Q: A proline starts one of the target's helices, in the middle of the binding site. The target is a histidine phosphatase family protein from Rhodobacterales: MTKRLILMRHAESGWKGSEVDDHDRCLTQQGVSDAHAGGAWLAKKAHLPDVALVSTSRRTRETLTAAQENMPDCAVGFLPELYLGSPGRLLSVLQQRSENTVMMIAHNPGIAALAAGLLAGRFPHPQFRTYPSGAISVIDFDLTSWSDIQPASGLATDFVIPSEF

The starting design is a 75-residue minibinder: DAEALEDLRRLFLEQYKDQMEWYPEVRAKRKGEGDPVFEELLENHKQQLYEEFAAASGDPEEAEEFLREMNAESQ

Modelled complex:
């Protein structure tokens, strides 16, 4: 069976409107525009999640809200475990899922490290290693269950950054 | 405020330490010795945390001290 993982780093955020509380940092105006375009890109490519698992931080929630303006609705879970989560924590969350297409919106470096750890072969894009704000990976697996996922087993179907939307 | 900035520093340092623990496990499960891609990712992570903290603090000396602290964790 084919399962699909969509890994999105929250869009550009800043310290405006926040008192140095990282959890409450908002997207910049550019970040909102990028997230909106990212959702349009996902819809255009037919990379449509069955569920979106989103860190509880404001910047990840705002990324989802902007992206969803151009996408069909899907189930959404807001998970504190994804907030600044290690790649192992992100993987553990994924392993518990039953949906065929799972999207995660979270943070570097956990999201970049998870993507790198799951891919078979070489990185698909020169900026994959930096994984800029708003970047999206689409990785396909030949799996019956997410609980069986193995490192270095994923096929890099797409990687895109906001300037390429 | 100084108290919030110190909390942020601790949060970022903890996140960096978690990454150093995770990468050896991933390398152990992949064929290939000392996969340079993961070492580059860890360095990029350190640089990103440094830049984020520098932006939050607005103080270059505090940002440099934070960078030195992360470097000490890598030793």
């Amino acid at each position: 069976m084919t399962k699909r993982l969509i890994l999105m780093r929250h869009a550009e955020s800043g310290w405006k409107g926040s008192e140095v509380d990282d959890h409450d940092r908002c997207l910049t105006q550019q970040g909102v525009s990028d997230a909106h375009a990212g959702g349009a890109w996902l819809a255009k490519k037919a990379h449509l999640p069955d569920v979106a698992l989103v860190s509880t931080s404001r910047r990840t929630r705002e990324t989802l809200t902007a992206a969803q303006e151009n996408m069909p609705d899907c189930a959404v879970g807001f998970l504190p475990e994804l907030y600044l989560g290690s790649p192992g924590r992100l993987l553990s969350v994924l392993q518990q899922r039953s949906e065929n297409t799972v999207m995660m919106i979270a943070h570097n470096p956990g999201i970049a490290a998870l993507a790198a750890g799951l891919l078979a072969g070489r990185f698909p894009h020169p900026q994959f290693r930096t994984y800029p704000s708003g970047a999206i990976s689409v990785i396909d697996f030949d799996l019956t269950s997410w609980s069986d996922i193995q490192p270095a087993s994923g096929l890099a179907t797409d990687f895109v950054i906001p300037s390429e939307f | 405020d100084a108290e919030a900035l110190e909390d942020l520093r601790r949060l970022f340092l903890e996140q960096y330490k978690d990454q150093m623990e995770w990468y050896p496990e991933v390398r152990a499960k992949r064929k290939g010795e000392g996969d340079p891609v993961f070492e580059e990712l860890l360095e990029n992570h350190k640089q990103q945390l440094y830049e984020e903290f520098a932006a939050a603090s607005g103080d270059p000396e505090e940002a440099e001290e934070f960078l030195r602290e992360m470097n000490a964790e890598s030793q």

How do they meet?

A: That proline, P109, lies against the binder's Q15 and Q19 on helix 1 and H45 on helix 2. All structures here are predictions, and each substitution's effect is inferred from a computed assessment of the interface, not measured. Each variant is built on, and compared with, the incumbent, the best design so far.

Q: What does V37E do on helix 2?

A: It ranks lower. Valine rests against the target's F123 and R129, whereas the glutamate variant has no reliable placement. A carboxylate may be a poor neighbor for the aromatic ring, even with arginine nearby.

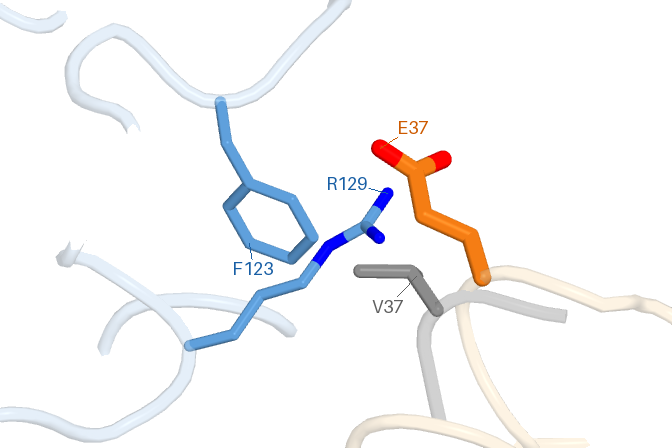
V37E overlaid on the earlier pose near target F123 and R129, with the old side chain gray, the new one orange and target residues blue. Here and below, any dashes link polar atoms that lie close in one sampled model; a bond that most other predictions lack is treated as absent in the text.

Q: And R30Y, on helix 1?

A: The calculation disfavors it. Arginine hydrogen-bonds to the target backbone at A116, G117 and L119 and touches A152. Tyrosine cannot offer the same spread of donors, a plausible cost, though its own pose is uncertain.

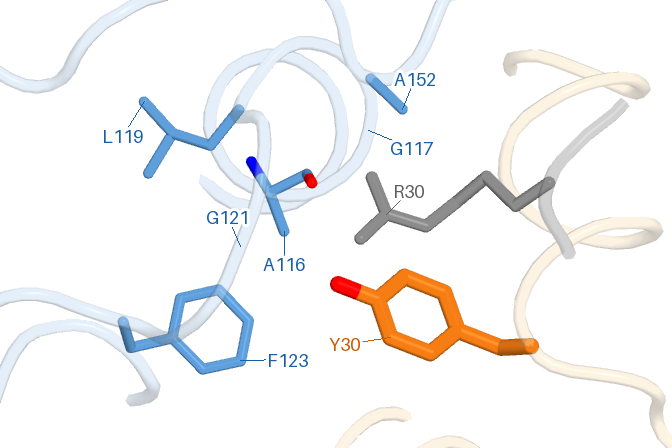
R30Y overlaid on the earlier pose near target A116, G117, L119 and A152.

Q: What about D1W with V26I?

A: Predicted affinity is lower. The binder's terminal D1 has no lasting contact, and V26 on helix 1 only grazes the target's G117. Both side chains grow, but with no dependable pose, neither can be singled out.

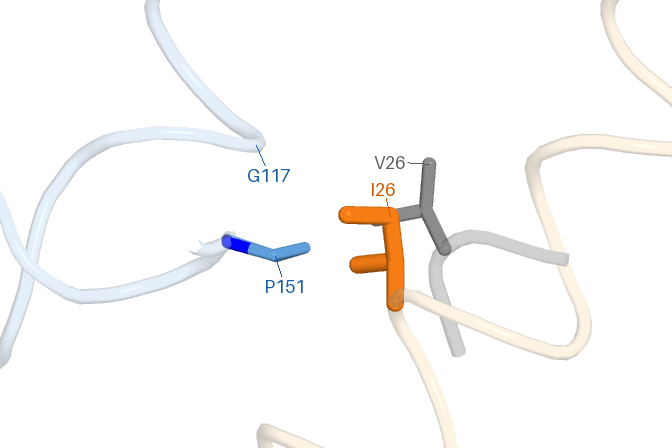
V26I near target G117 and P151.

Q: How does E52D fare on helix 2?

A: It ranks below the incumbent. Glutamate forms a salt bridge with the target's R25. Aspartate keeps the charge but is shorter and less suited to a helix; either could matter, and the variant's placement is unresolved.

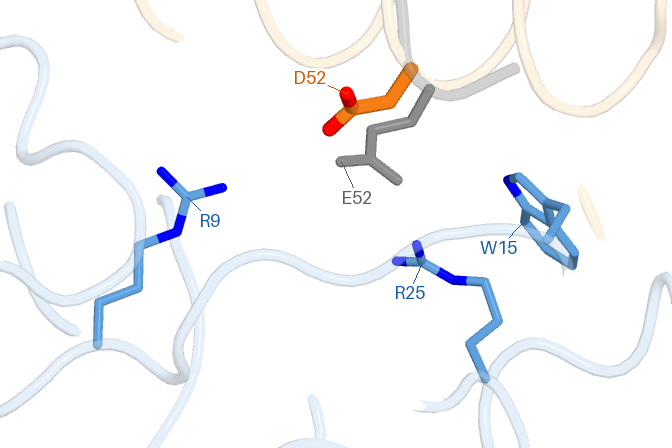
E52D near target R9, W15 and R25.

Q: And L5D together with E52D?

A: This pair is disfavored, again without a trustworthy pose. L5 on helix 1 only brushes the target's V20. Since E52D ranks lower by itself, the effect of the added charge at position 5 is unclear.

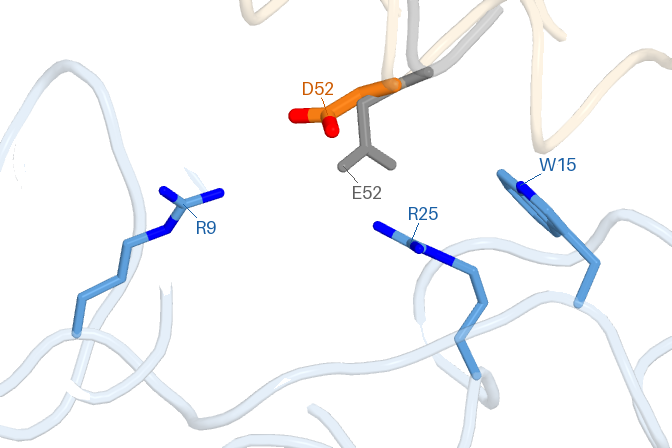
E52D overlaid on the earlier pose near target R9, W15 and R25.

Q: What happens with N44M and Q47R on helix 2?

A: The variant ranks far higher and becomes the incumbent. Asparagine's hydrogen bond to the target's R129 backbone gives way to methionine lying against R129 and T130. Position 47 has no steady contact before or after.

The binder also shifts. Its F12 meets the target's L84, and its L8 leaves the target's W15. Its Q15 moves a hydrogen bond from the backbone of N108 to that of L84, and packs against S86 instead of L84. Methionine's nonpolar contact is a tempting explanation, but neither substitution is tested alone.

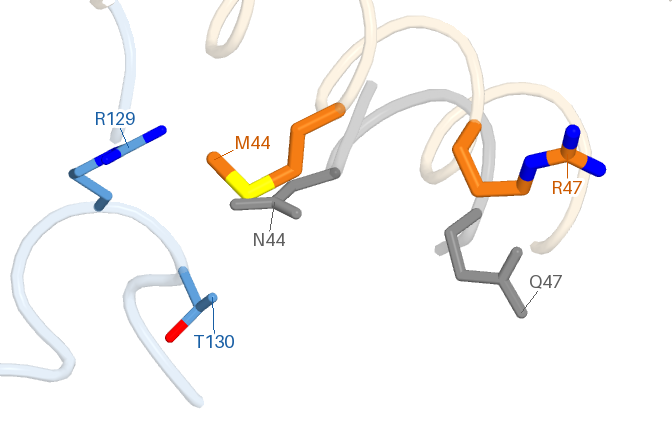
N44M and Q47R with target R129 and T130.

Q: What does V37E do in this background?

A: Predicted affinity is much lower. Valine now leans on the target's R122, yet glutamate again leaves the pose uncertain. Both results suggest that a compact nonpolar group suits this spot better than an acid.

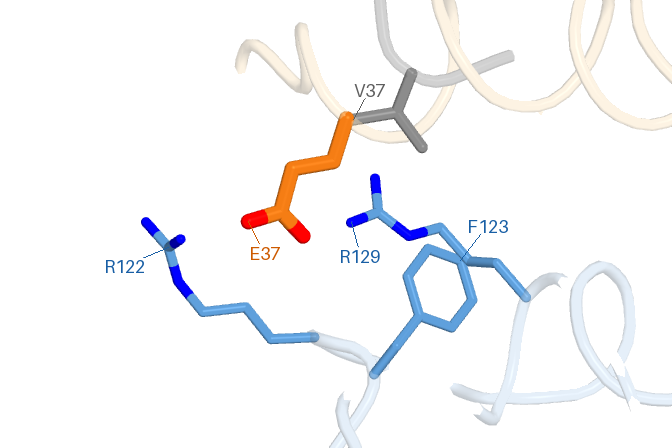
V37E near target R122, F123 and R129.

Q: What about A55E, further along helix 2?

A: It ranks lower. Alanine scarcely reaches the target's W15. The new residue hydrogen-bonds to W15 through backbone and forms a salt bridge with the target's R25. The binder's Q48 also gains contacts with P109 and T130, and its E52 pairs with R9. These additions leave the decline unexplained: more contacts need not make a better design.

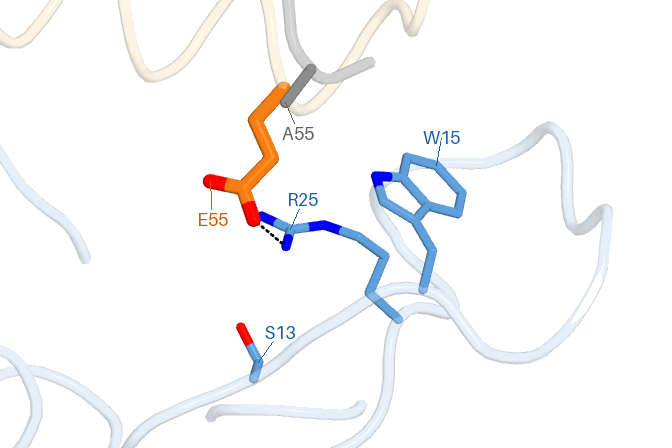
A55E near target S13, W15 and R25.

Q: And Q19M on helix 1?

A: The calculation strongly favors it, making it the incumbent. Glutamine touches the target's P87 and A113; methionine keeps both and adds P109. Proline rings and an alanine methyl form a nonpolar patch, which probably suits a thioether better than an amide. The binder's Q15 gains packing on L84 and G85, and its D18 on P87, while its V37 leaves R122 and its H45 leaves A112 and A113.

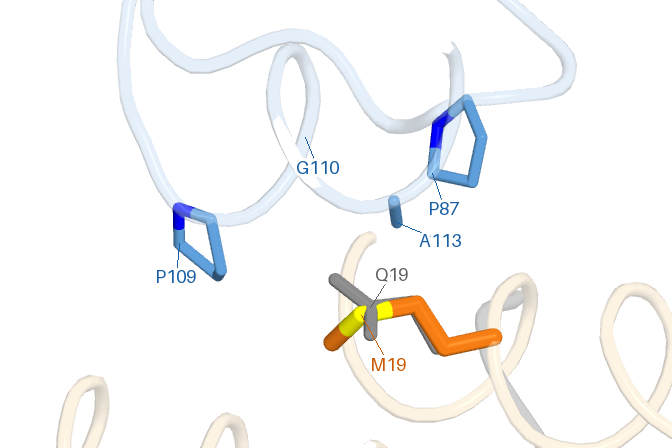
Q19M among target P87, P109, G110 and A113.

Q: What does Q15M do, one turn away?

A: The ranking is about level, so the incumbent stays. Methionine keeps glutamine's packing on the target's L84, S86 and P109, but loses G85 and the hydrogen bonds to the L84 and G110 backbone. The binder's A4 meets D21, while its D18 leaves P87. Nonpolar contact may roughly compensate for the lost bonds.

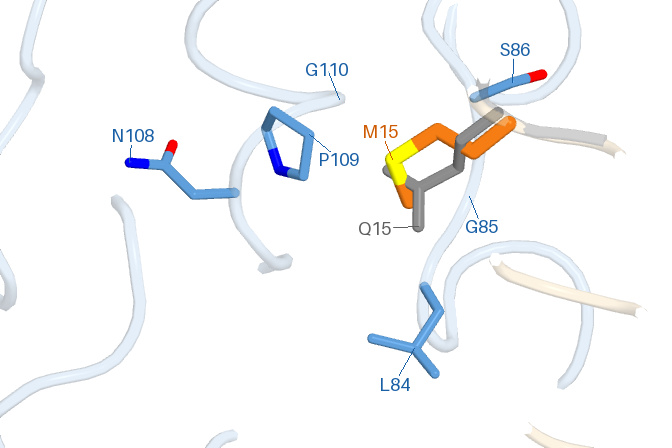
Q15M near target L84, S86, P109 and G110.

Q: How about L49Q on helix 2?

A: It ranks far lower. Both side chains touch the target's P109, but the binder loses Q15's hydrogen bond to G110 and D18's contact with P87. Leucine's branched, nonpolar shape may help seat the helices around the proline.

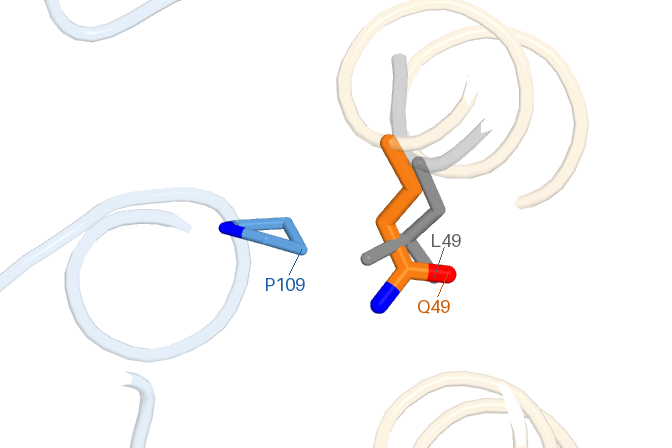
L49Q beside target P109.

Q: And P36K, also on helix 2?

A: Predicted affinity is higher, and this variant takes over as incumbent. Neither residue contacts the target steadily. The binder's V37, however, gains F123, and its R30 trades a backbone hydrogen bond at A116 for bonds at A120 and G121. Removing proline's rigid ring may let this region settle differently.

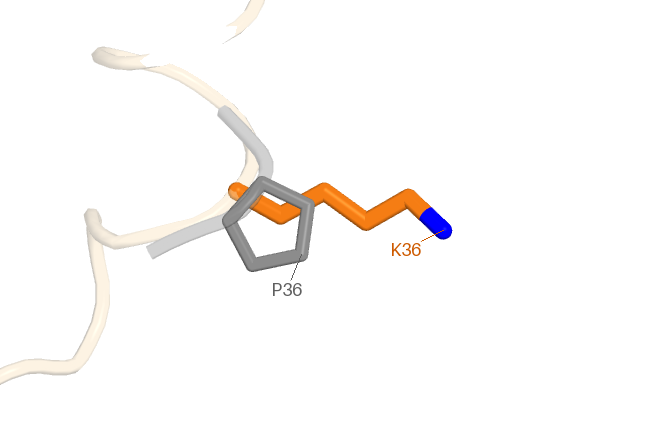
P36K, with no target residue close enough to draw.

Q: What comes of E25N on helix 1?

A: The calculation is essentially indifferent, and the substitution is not kept. Glutamate touches the target's P151, while the shorter asparagine has no steady partner. That contact appears dispensable.

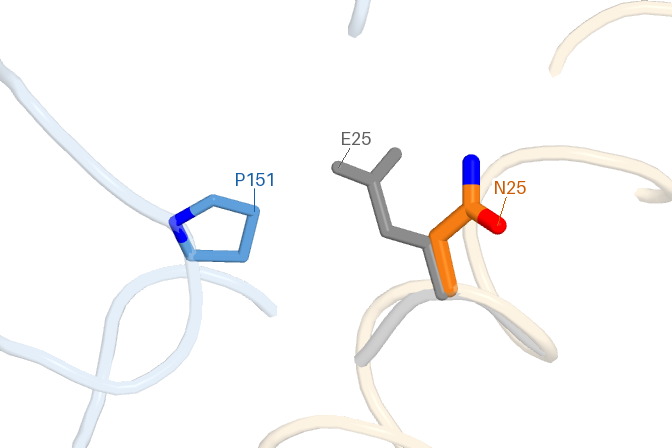
E25N near target P151.

Q: What about L49M?

A: It is strongly disfavored. Methionine still touches the target's P109, but the binder's E25 loses P151 and its R30 loses the bond to A120. Glutamine and methionine are both unbranched and flexible, so leucine's shape seems to matter beyond its hydrophobicity.

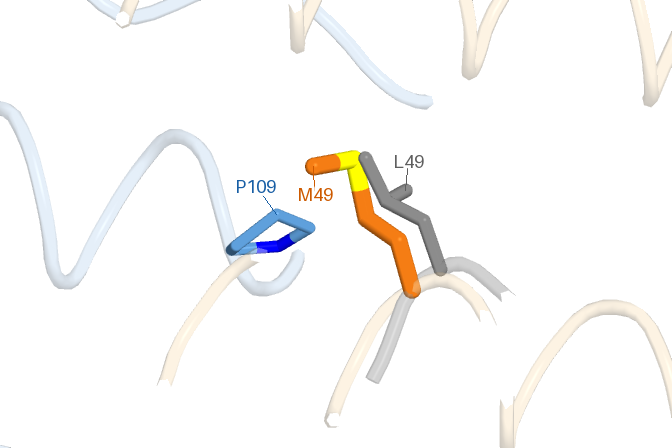
L49M beside target P109.

Q: And E6A on helix 1, combined with E52I?

A: The pair ranks well below the incumbent. Neither position has a stable target contact before or after, though the binder's R30 loses its bond to A120. Each substitution removes a negative charge, and this variant cannot separate their effects.

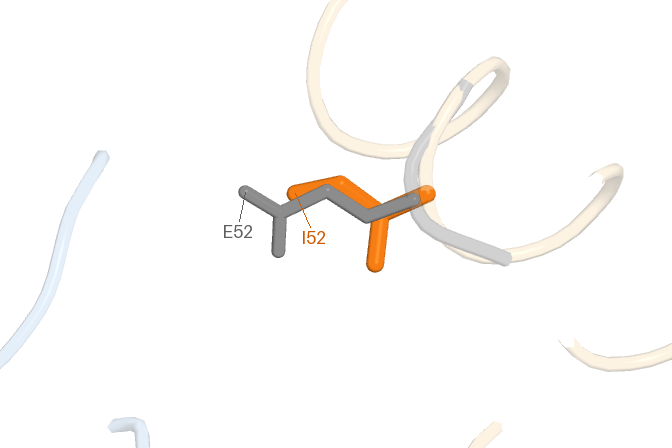
E52I from the paired variant, with no target residue close enough to draw.

Q: What does E52I do alone?

A: Predicted affinity is far lower, so E6A is not needed for a large drop. Position 52 still has no steady partner. The binder's R30 regains A116, while its L8, Q15 and D18 lose packing on the target's D22, G85 and P87, respectively. The contacts offer no direct explanation. Aspartate and isoleucine both favor helices less than glutamate does, which could fit the results at this position.

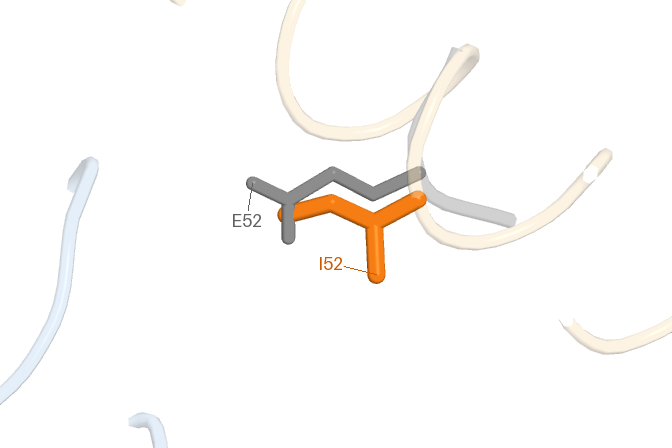
E52I alone, with no target residue close enough to draw.

Q: Which design is best overall?

A: The one carrying Q19M, P36K, N44M and Q47R. It ranks far above the start and has a confidently predicted interface: DAEALEDLRRLFLEQYKDMMEWYPEVRAKRKGEGDKVFEELLEMHKRQLYEEFAAASGDPEEAEEFLREMNAESQ

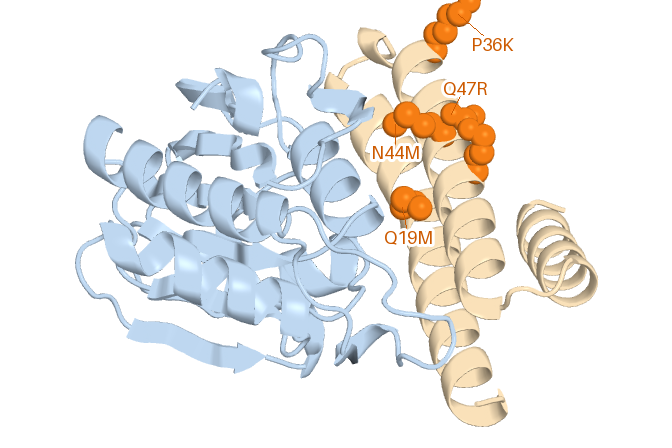
The final complex, with the target pale blue, the binder pale orange and side chains that differ from the start as orange spheres.

Q: What does this target want from a binder?

A: The predictions favor nonpolar cover over the target's P87, P109 and A113: methionine at binder position 19, and leucine specifically at 49. The binder's W22 spans P87, L91, A113, L114, G117 and P151, and its L11 and F12 cover L84, though these positions are untested. Position 15 accepts glutamine or methionine.

Toward the target's F123 and R129, the calculation favors valine at 37 and arginine at 30, which bonds to the backbone of L119 through G121. It also favors methionine at 44 with arginine at 47, as a pair. Without touching the target steadily, lysine is preferred over proline at 36, and glutamate over isoleucine at 52.

The predictions argue against glutamate at 37 or 55, tyrosine at 30, glutamine or methionine at 49, and aspartate or isoleucine at 52. An acid placed near a target arginine is not enough to raise predicted affinity.